Student: The target is a GOLPH3/VPS74 family protein from Actinomycetes, possibly just one domain, with this sequence: MSDEDQAPVDRADDVPLVRSIDEPLLVEDVLLLLYQPSSGAIAGENVLYYVLGGAVVADLMLRGLTEVQEPGRLVRRVAARGDAPHDDILRPAWDYLAMKPRGVQTVIAAIGPELRGKVLGKLVDDGHLRRRRKKVLGFIPSEVLDLGSARRSELLARVRATLVDGTEPDARTAAITALLSASANLHQFVPEIPWTSSVIHRAKEIENGNWAAAAAGAAVTQATIAVITAALSASAAATAAGNS

The starting design is a 68-residue minibinder: SREERLRELLRQYREAVRGIVEAQTRIAQLQAEGKNTADHKAALKAAFEALAKGFDDEDNALEEIGKL

Predicted complex (target, then binder):
């Protein structure tokens, strides 16, 4: 008698591949971490579209909904596979890739610009952030964000454990940490995450895919690194232009 | 020459990224002043579409070279 092992509600093989409606997207977690409680603003606005676009592509790769193709030695493309996701943020990116395999920089440029507003809206709808209007006229941004849940502190604790305590990250935490590192946003978490030489070195290991989970998910790690490399290249160009 | 073409491509990419940063800055200023941002958001979207096309064109060219 083993009907409980075949319960149609929850098959073991499907649970890791099917996200619940309550689980945030990778891009939600990344944007939530970039929110700065001290100021109520979003850190890294000048490079945000690269970071968010990279997070969407990385999430698709981690879900097995994309694959990397190398149609020659000079080009790496991301192609859609599997079934279209139902999520309103993931699906347009997946559809774009399903029409034709694309370079990562192409995908990020195509999807990134609209992500800030969509992802903020979802974080507010899900209760992780709350919008509040500022009363000061004309000289300061008109809107401030407040924390709405403990999700940000939970995420920060995982990133801190990876960088400071040497904890082996899961693939999701590694991707978040790598994106924050590659976009030069980790220093903004002082004092919660000390900005020491050991932390900087550990962040580079994560960024380069040198963490133990990499052996179990090497293809996903390589895809994530490719996304981060593209985002970092675009970020460096944007930062240079902004500083001149 | 290939070097001249590469330098021109890199110059085009830097200019596109610079335009995106300038548009994003202007949108933030207008939002803070409570002013209409629709024209600047449309310009920003067009700049990203041009950037995506530029990257796609480069990838297509590199793919053809890699087949030789």
């Amino acid at each position: 008698m083993s009907d409980e092992d075949q319960a149609p509600v929850d098959r073991a093989d499907d649970v890791p591949l099917v996200r619940s409606i309550d689980e945030p997207l990778l891009v939600e977690d990344v944007l939530l971490l970039l929110y700065q409680p001290s100021s109520g603003a979003i850190a890294g606005e000048n490079v945000l579209y690269y970071v968010l676009g990279g997070a969407v592509v990385a999430d698709l790769m981690l879900r097995g909904l994309t694959e990397v193709q190398e149609p020659g030695r000079l080009v790496r493309r991301v192609a859609a596979r599997g079934d279209a996701p139902h999520d309103d943020i993931l699906r347009p990116a997946w559809d774009y890739l399903a029409m034709k395999p694309r370079g990562v920089q192409t995908v990020i440029a195509a999807i990134g610009p609209e992500l800030r507003g969509k992802v903020l809206g979802k974080l507010v709808d899900d209760g992780h952030l709350r919008r509040r209007r500022k009363k000061v006229l004309g000289f300061i941004p008109s809107e401030v964000l407040d924390l709405g849940s403990a999700r940000r502190s939970e995420l920060l604790a995982r990133v801190r454990a990876t960088l400071v305590d040497g904890t082996e990250p899961d693939a999701r935490t590694a991707a978040i940490t790598a994106l924050l590192s590659a976009s030069a946003n980790l220093h903004q978490f002082v004092p919660e995450i000390p900005w020491t030489s050991s932390v900087i070195h550990r962040a580079k290991e994560i960024e380069n895919g040198n963490w133990a989970a990499a052996a179990a998910g090497a293809a996903v790690t390589q895809a994530t690194i490719a996304v981060i490399t593209a985002a970092l290249s675009a970020s460096a160009a944007a930062t240079a232009a902004g500083n001149s | 020459s290939r070097e001249e073409r590469l330098r021109e491509l890199l110059r085009q990419y830097r200019e596109a990224v610079r335009g995106i940063v300038e548009a994003q800055t202007r949108i933030a200023q207008l939002q803070a002043e409570g002013k209409n941002t629709a024209d600047h958001k449309a310009a920003l979207k067009a700049a990203f579409e041009a950037l995506a096309k530029g990257f796609d064109d480069e990838d297509n060219a590199l793919e053809e070279i890699g087949k030789l």

How does it sit?

Tutor: Every structure and outcome here is computed, with no measurement behind it. The binder's second helix makes most of the contacts. Its Phe48, Leu51, Ala52 and Phe55 cover a helical patch around the target's Ala109. Further along, its Asp56 pairs with target Lys100, its Asn60 and Glu63 engage target Arg77, and its Leu62 and Ile65 rest on Leu74 in a target loop.

Student: Take glutamine in place of the binder's Phe55, isoleucine in place of Leu62 and phenylalanine in place of Glu63. Phe55 lies against target Gln105, Thr106 and Ala109, Leu62 against Leu74, and Glu63 against Pro71 and Val75 while pairing with Arg77.

Tutor: Predicted affinity falls sharply, and the binder cannot be placed reliably. Losing the salt bridge may contribute, but three simultaneous changes leave the cause open.

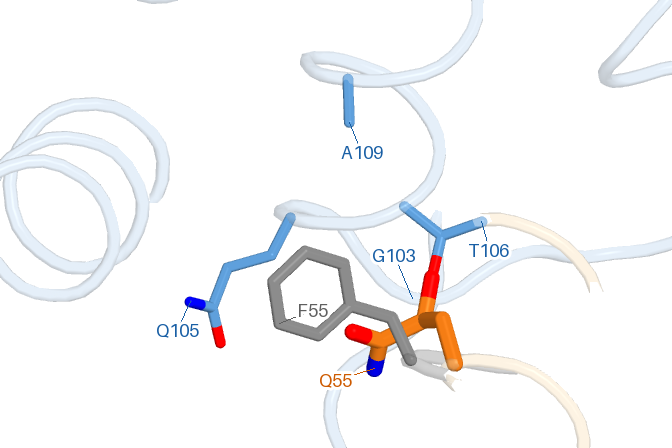
Glutamine in place of Phe55 near target Gln105, Thr106 and Ala109, with the old side chain gray, the new one orange and the target blue. These views use one predicted model apiece and draw its polar contacts as dashes; the text follows the consensus of the predictions, so the two can differ.

Student: What about alanine in place of the binder's Glu49, which has no lasting contact with the target?

Tutor: Predicted affinity is essentially unchanged, so the baseline stays. Alanine makes no steady contact either, suggesting this position matters little. The binder's Asp56 gains a salt bridge to target Arg77, without evident benefit.

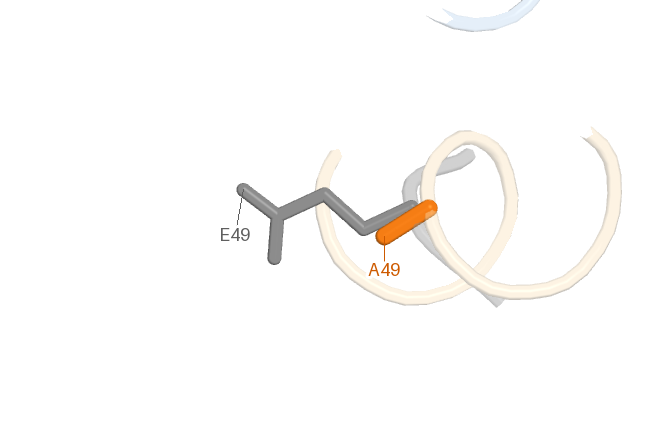
Alanine in place of the binder's Glu49, with no target residue near enough to draw.

Student: Suppose we put lysine in place of Glu33, lysine in place of Phe55 and histidine in place of Leu62. Glu33, on the first helix, holds no target residue; the others cover the target's Ala109 patch and Leu74.

Tutor: That variant comes out far behind in the prediction, with no dependable arrangement. Two hydrophobic contact residues become charged or polar together, which could be costly, though neither is tested alone.

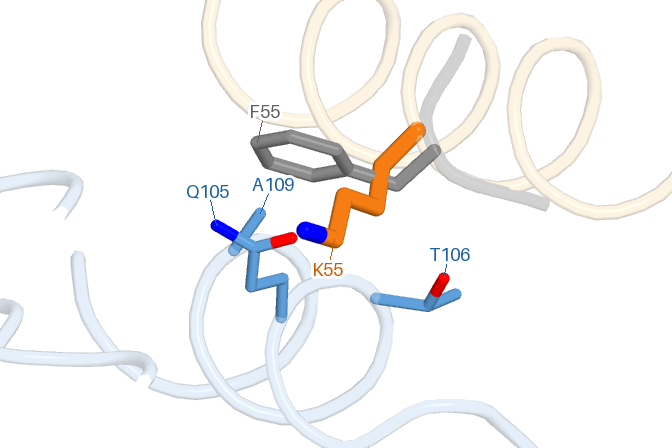
Lysine in place of Phe55, beside target Gln105, Thr106 and Ala109.

Student: And alanine in place of Val21, isoleucine in place of Phe48 and tryptophan in place of Phe55? Val21 grazes target Asn46, Phe48 meets target Tyr49, Ala109 and Pro113, and Phe55 sits by Thr106.

Tutor: The modelled interaction gets much weaker, and its geometry is uncertain. All three remain hydrophobic, so shape may be the issue: isoleucine lacks a flat ring, and tryptophan needs more room.

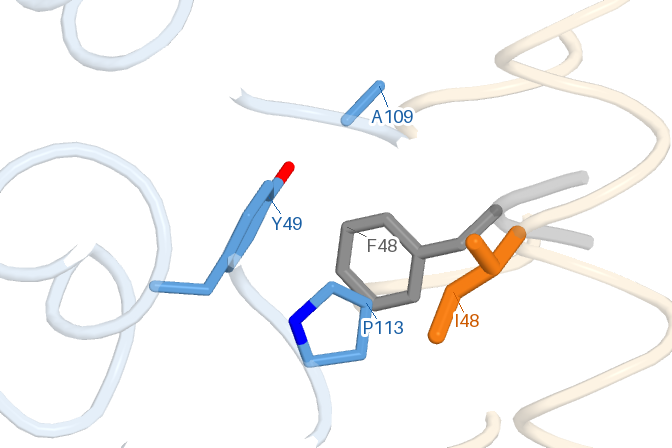
Isoleucine in place of Phe48, near target Tyr49, Ala109 and Pro113.

Student: Consider serine in place of Val21, tyrosine in place of Asp56 and glutamine in place of Asn60. Val21 brushes target Asn46, Asp56 bonds with target Lys100 and Thr106, and Asn60 hydrogen-bonds to Arg77.

Tutor: Together they are predicted to impair binding severely, leaving no trustworthy model of the complex. Tyrosine cannot form aspartate's salt bridge, which is one plausible cause.

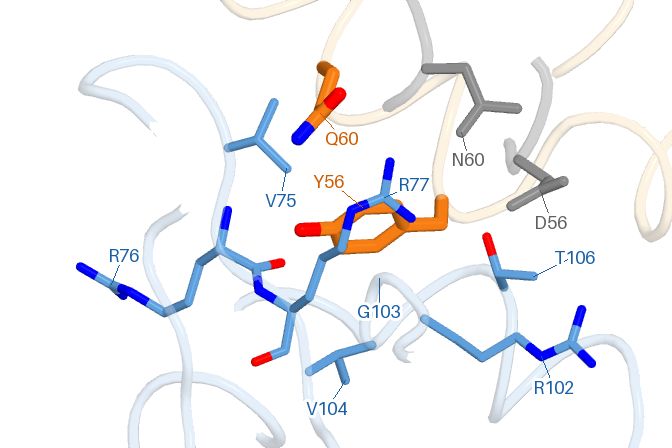
Tyrosine in place of Asp56 and glutamine in place of Asn60, near target Val75, Arg77 and Thr106.

Student: How about lysine in place of Gly19, glutamate in place of Val21 and arginine in place of Glu58? Only Val21 touches the target, lightly, at Asn46.

Tutor: Predicted affinity increases, and all three changes enter the baseline. The binder shifts, and its Arg58 hydrogen-bonds to target Gln105, while Lys19 and Glu21 make no lasting contact. Arginine's reach may help, but so might replacing glycine with a better helix former; the credit cannot be divided.

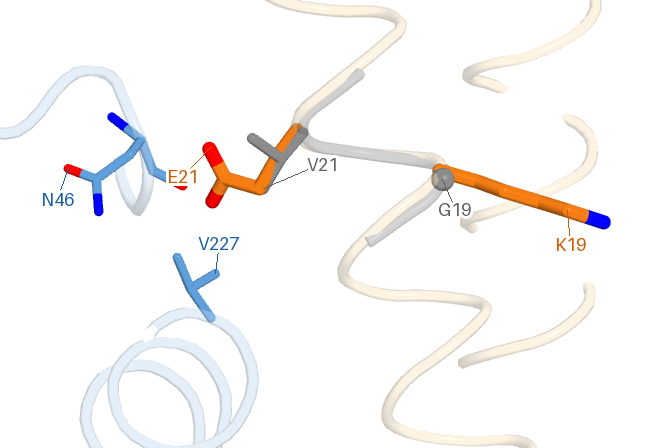
Glutamate in place of Val21 and lysine in place of Gly19, with target Asn46 and Val227.

Student: From there, take glutamate in place of Arg7, histidine in place of Arg14 and alanine in place of Arg58. Of these, only Arg58 has a steady partner, target Gln105.

Tutor: This comes out behind the baseline in the prediction. None of the new residues holds the target, although the binder's Phe48 now also meets target Tyr50. The result fits a useful Gln105 bond, but the other changes could matter too.

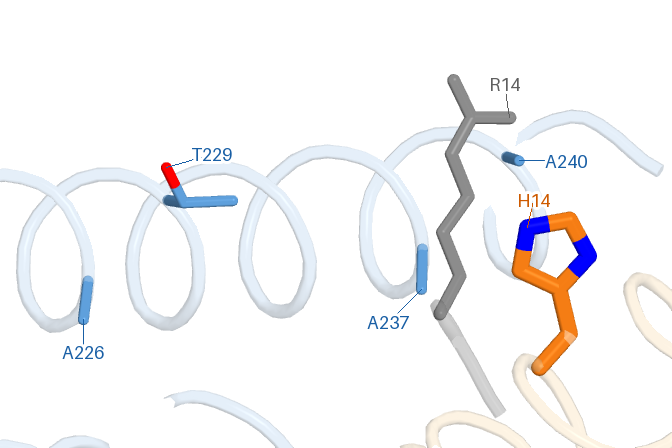
Histidine in place of Arg14, with target Ala226, Thr229, Ala237 and Ala240.

Student: What does glutamate in place of Leu62 do by itself? The leucine rests on target Leu74.

Tutor: Predicted affinity decreases. Glu62 only skims target Val75, and the binder's Ile65 also loses its contact with Leu74. A charged group probably suits this hydrophobic loop poorly, loosening the neighbouring contact as well.

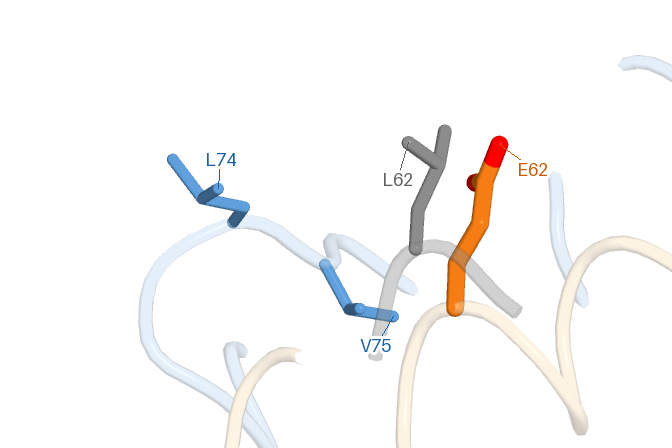
Glutamate in place of Leu62, by target Leu74 and Val75.

Student: And glutamine in place of Phe55 on its own? The ring lies against target Gln105, Thr106 and Ala109.

Tutor: The modelled interaction gets stronger, and Gln55 joins the baseline. It stays against Gln105 and Thr106 and hydrogen-bonds to the Thr106 backbone. The binder shifts: its Asp56 gives up a backbone hydrogen bond with Thr106, and its Asp59 gains one with target Arg77. Glutamine seems to fill the space while satisfying a polar group that phenylalanine cannot. Its earlier appearance came with two other changes and a different baseline, so a group's result need not describe each member.

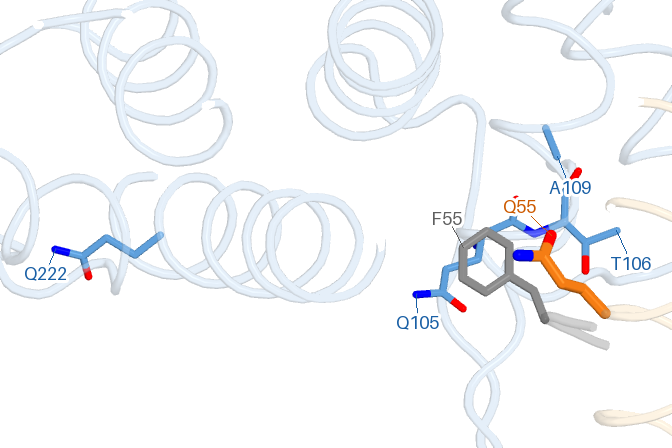
Glutamine in place of Phe55, among target Gln105, Thr106, Ala109 and Gln222.

Student: Now proline in place of Phe48, tyrosine in place of Leu51 and asparagine in place of Gly66. Phe48 contacts target Tyr49 and Pro113, Leu51 contacts Ala109, and Gly66 grazes the loop from Gly72 to Leu74.

Tutor: Predicted affinity drops a long way, and the binder's position becomes unclear. Proline removes the aromatic ring and tends to disrupt helices, making it a suspect, though tyrosine could also crowd the patch.

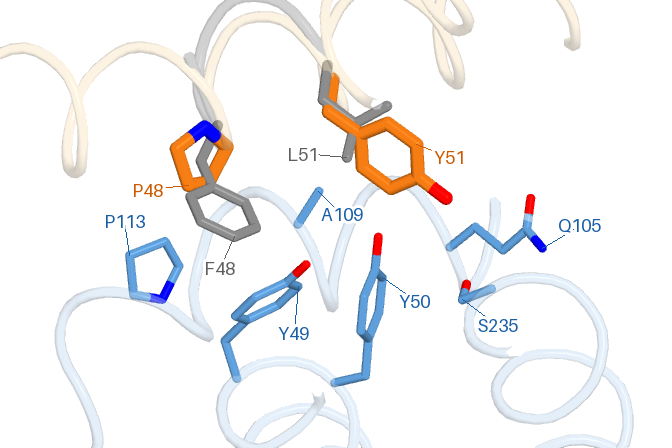
Proline in place of Phe48 and tyrosine in place of Leu51, near target Tyr49, Ala109 and Pro113.

Student: What follows from glutamate in place of Lys45, glutamine in place of Asp56 and isoleucine in place of Leu62? The binder's Lys45 pairs with target Glu114, Asp56 pairs with Arg77 and Lys100, and Leu62 now only brushes Leu74 and Val75.

Tutor: The variant lands far behind in the prediction, without a credible placement. Charge is a likely explanation: one change sets an acid opposite an acid, and another neutralises the partner of two basic residues.

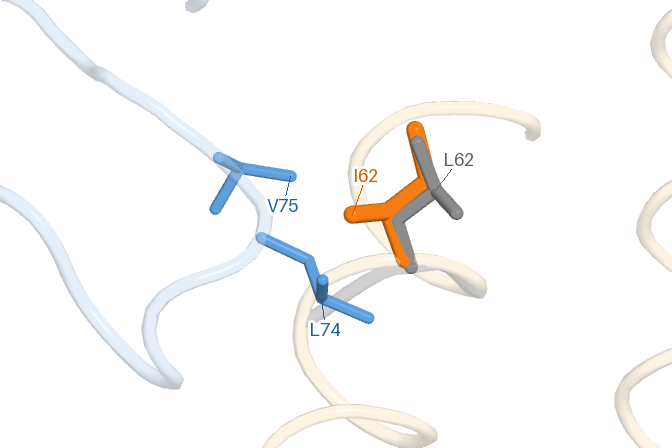
Isoleucine in place of Leu62, next to target Leu74 and Val75.

Student: Take lysine in place of Gln55, which touches target Gln105 and Thr106 and bonds to the latter's backbone.

Tutor: That single change is predicted to impair binding greatly, and no reliable complex emerges. Since both phenylalanine and glutamine are accommodated, the trouble may be a positive charge in an enclosed spot. The earlier variant containing Lys55 agrees.

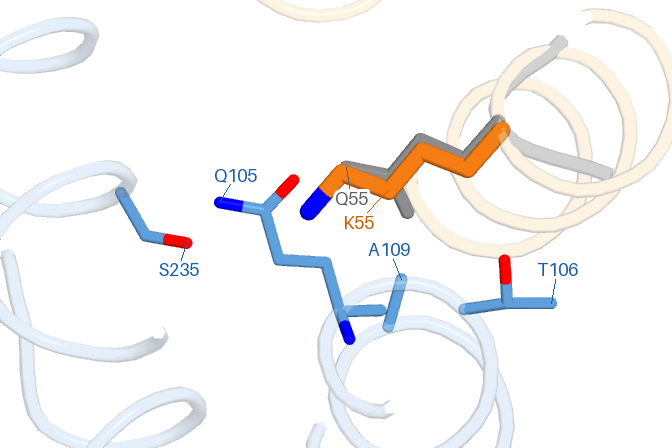
Lysine in place of Gln55, near target Gln105, Thr106 and Ala109.

Student: How about methionine in place of Lys45, serine in place of Ala52 and asparagine in place of Asp56? Lys45 and Asp56 make their salt bridges, and Ala52 nestles against target Ala109 and Ala110.

Tutor: Predicted affinity falls. Met45 lies against target Pro113 and Glu114. Ser52 keeps the alanine's contacts, and both it and Asn56 form backbone hydrogen bonds with target Thr106, while the binder's Gln55 loses its own. These gains apparently do not repay that loss and the missing salt bridges.

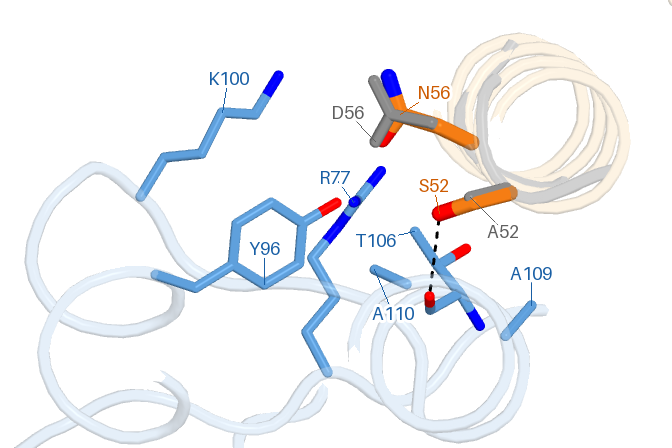
Serine in place of Ala52 and asparagine in place of Asp56, near target Arg77, Lys100, Thr106 and Ala110.

Student: Suppose glycine in place of Ala28, threonine in place of Phe48 and leucine in place of Ala52. Ala28 grazes target Asn243, Phe48 meets Tyr49 and Pro113, and Ala52 faces Ala109 and Ala110.

Tutor: The modelled interaction gets far weaker, and the placement is doubtful. Threonine may leave a gap where the ring was, while leucine may wedge the helices apart.

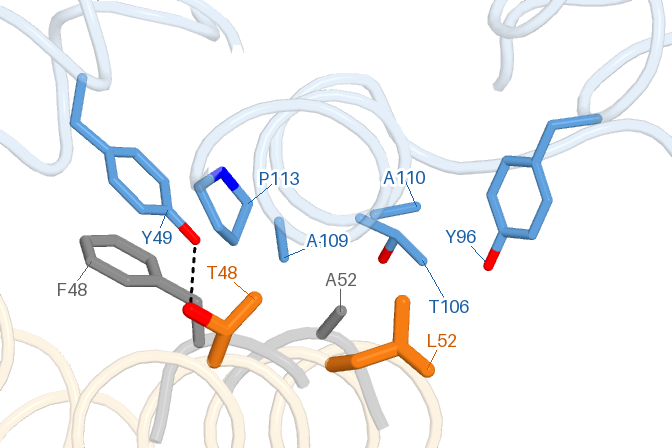
Leucine in place of Ala52 and threonine in place of Phe48, near target Tyr49, Ala109, Ala110 and Pro113.

Student: And glutamate in place of Gln31, tryptophan in place of Phe48 and tyrosine in place of Asp59? Gln31 touches target Asn46 and bonds to its backbone, Phe48 lies on Tyr49 and Pro113, and Asp59 touches Val75 and makes a backbone hydrogen bond with Arg77.

Tutor: Predicted affinity decreases steeply, with no convincing arrangement to inspect. Two larger rings may not fit, and glutamate cannot donate a hydrogen bond as glutamine can. Any of these could be responsible.

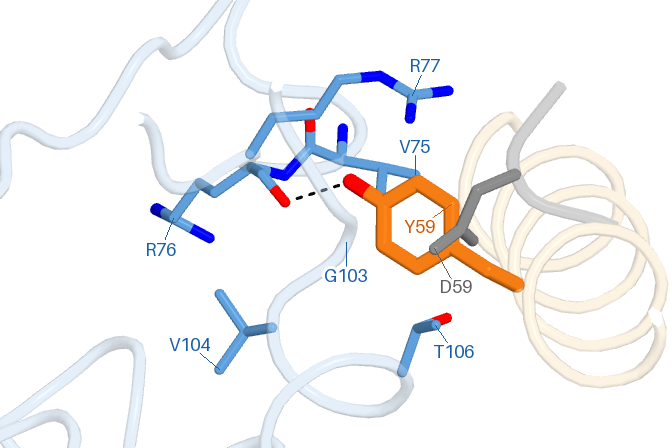
Tyrosine in place of Asp59, near target Val75, Arg76 and Arg77.

Student: Consider leucine in place of Ala52, glutamine in place of Asn60 and valine in place of Glu63. Ala52 faces target Ala109 and Ala110, Asn60 and Glu63 both engage Arg77, and Glu63 also touches Pro71 and Val75.

Tutor: It comes out well behind in the prediction, and the binder has no dependable position. Crowding at Leu52 is again plausible, as is losing a charged partner for target Arg77.

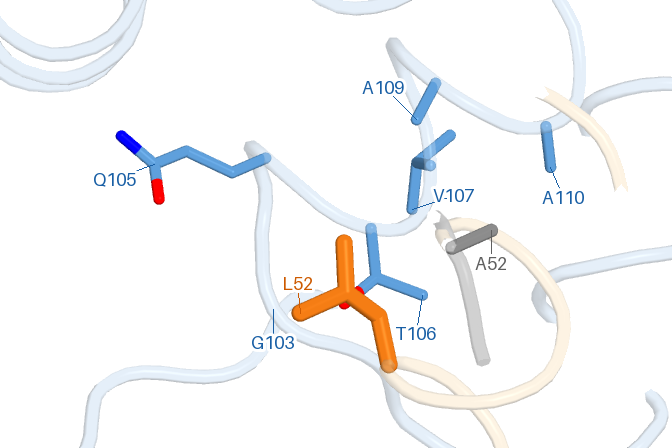
Leucine in place of Ala52, near target Thr106, Ala109 and Ala110.

Student: Which design is best overall?

Tutor: The one carrying Lys19, Glu21, Gln55 and Arg58, which comes out far ahead of the start in the prediction and has a confidently modelled interface: SREERLRELLRQYREAVRKIEEAQTRIAQLQAEGKNTADHKAALKAAFEALAKGQDDRDNALEEIGKL

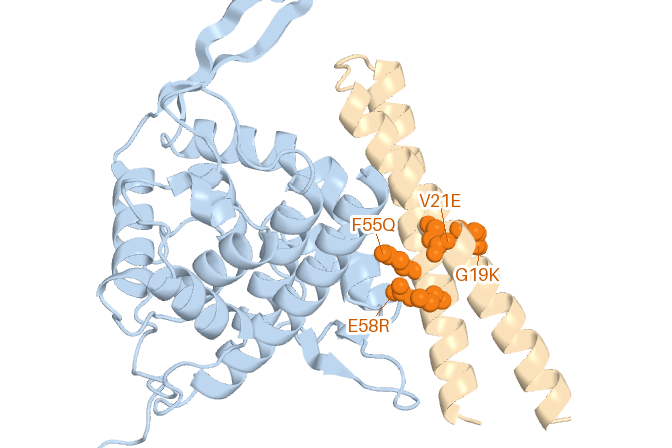
The whole final complex, target pale blue and binder pale orange, with side chains that differ from the start as orange spheres.

Student: So what does this target want from a binder?

Tutor: The predictions favor a helix combining close hydrophobic contacts with well-placed polar groups. Single changes give the clearest guidance: glutamine at binder position 55, bonding to the target's Thr106 backbone, is preferred to phenylalanine and especially lysine, and leucine at 62 is preferred to glutamate beside target Leu74.

The rest leans on grouped changes and modelled contacts. Against the target's Tyr49, Ala109, Ala110 and Pro113, the predictions favor keeping the binder's Phe48, Leu51 and small Ala52. The target's Arg77 and Lys100 suit the binder's acidic and polar cluster of Asp56, Asp59, Asn60 and Glu63. The binder's Lys45 complements target Glu114, its Arg58 reaches Gln105, its Gln31 bonds to Asn46, and its Ile65 covers Leu74. What they suggest avoiding is positive charge at binder position 55, negative charge at 62, extra bulk at 52, replacing Phe48, and giving up the salt bridges.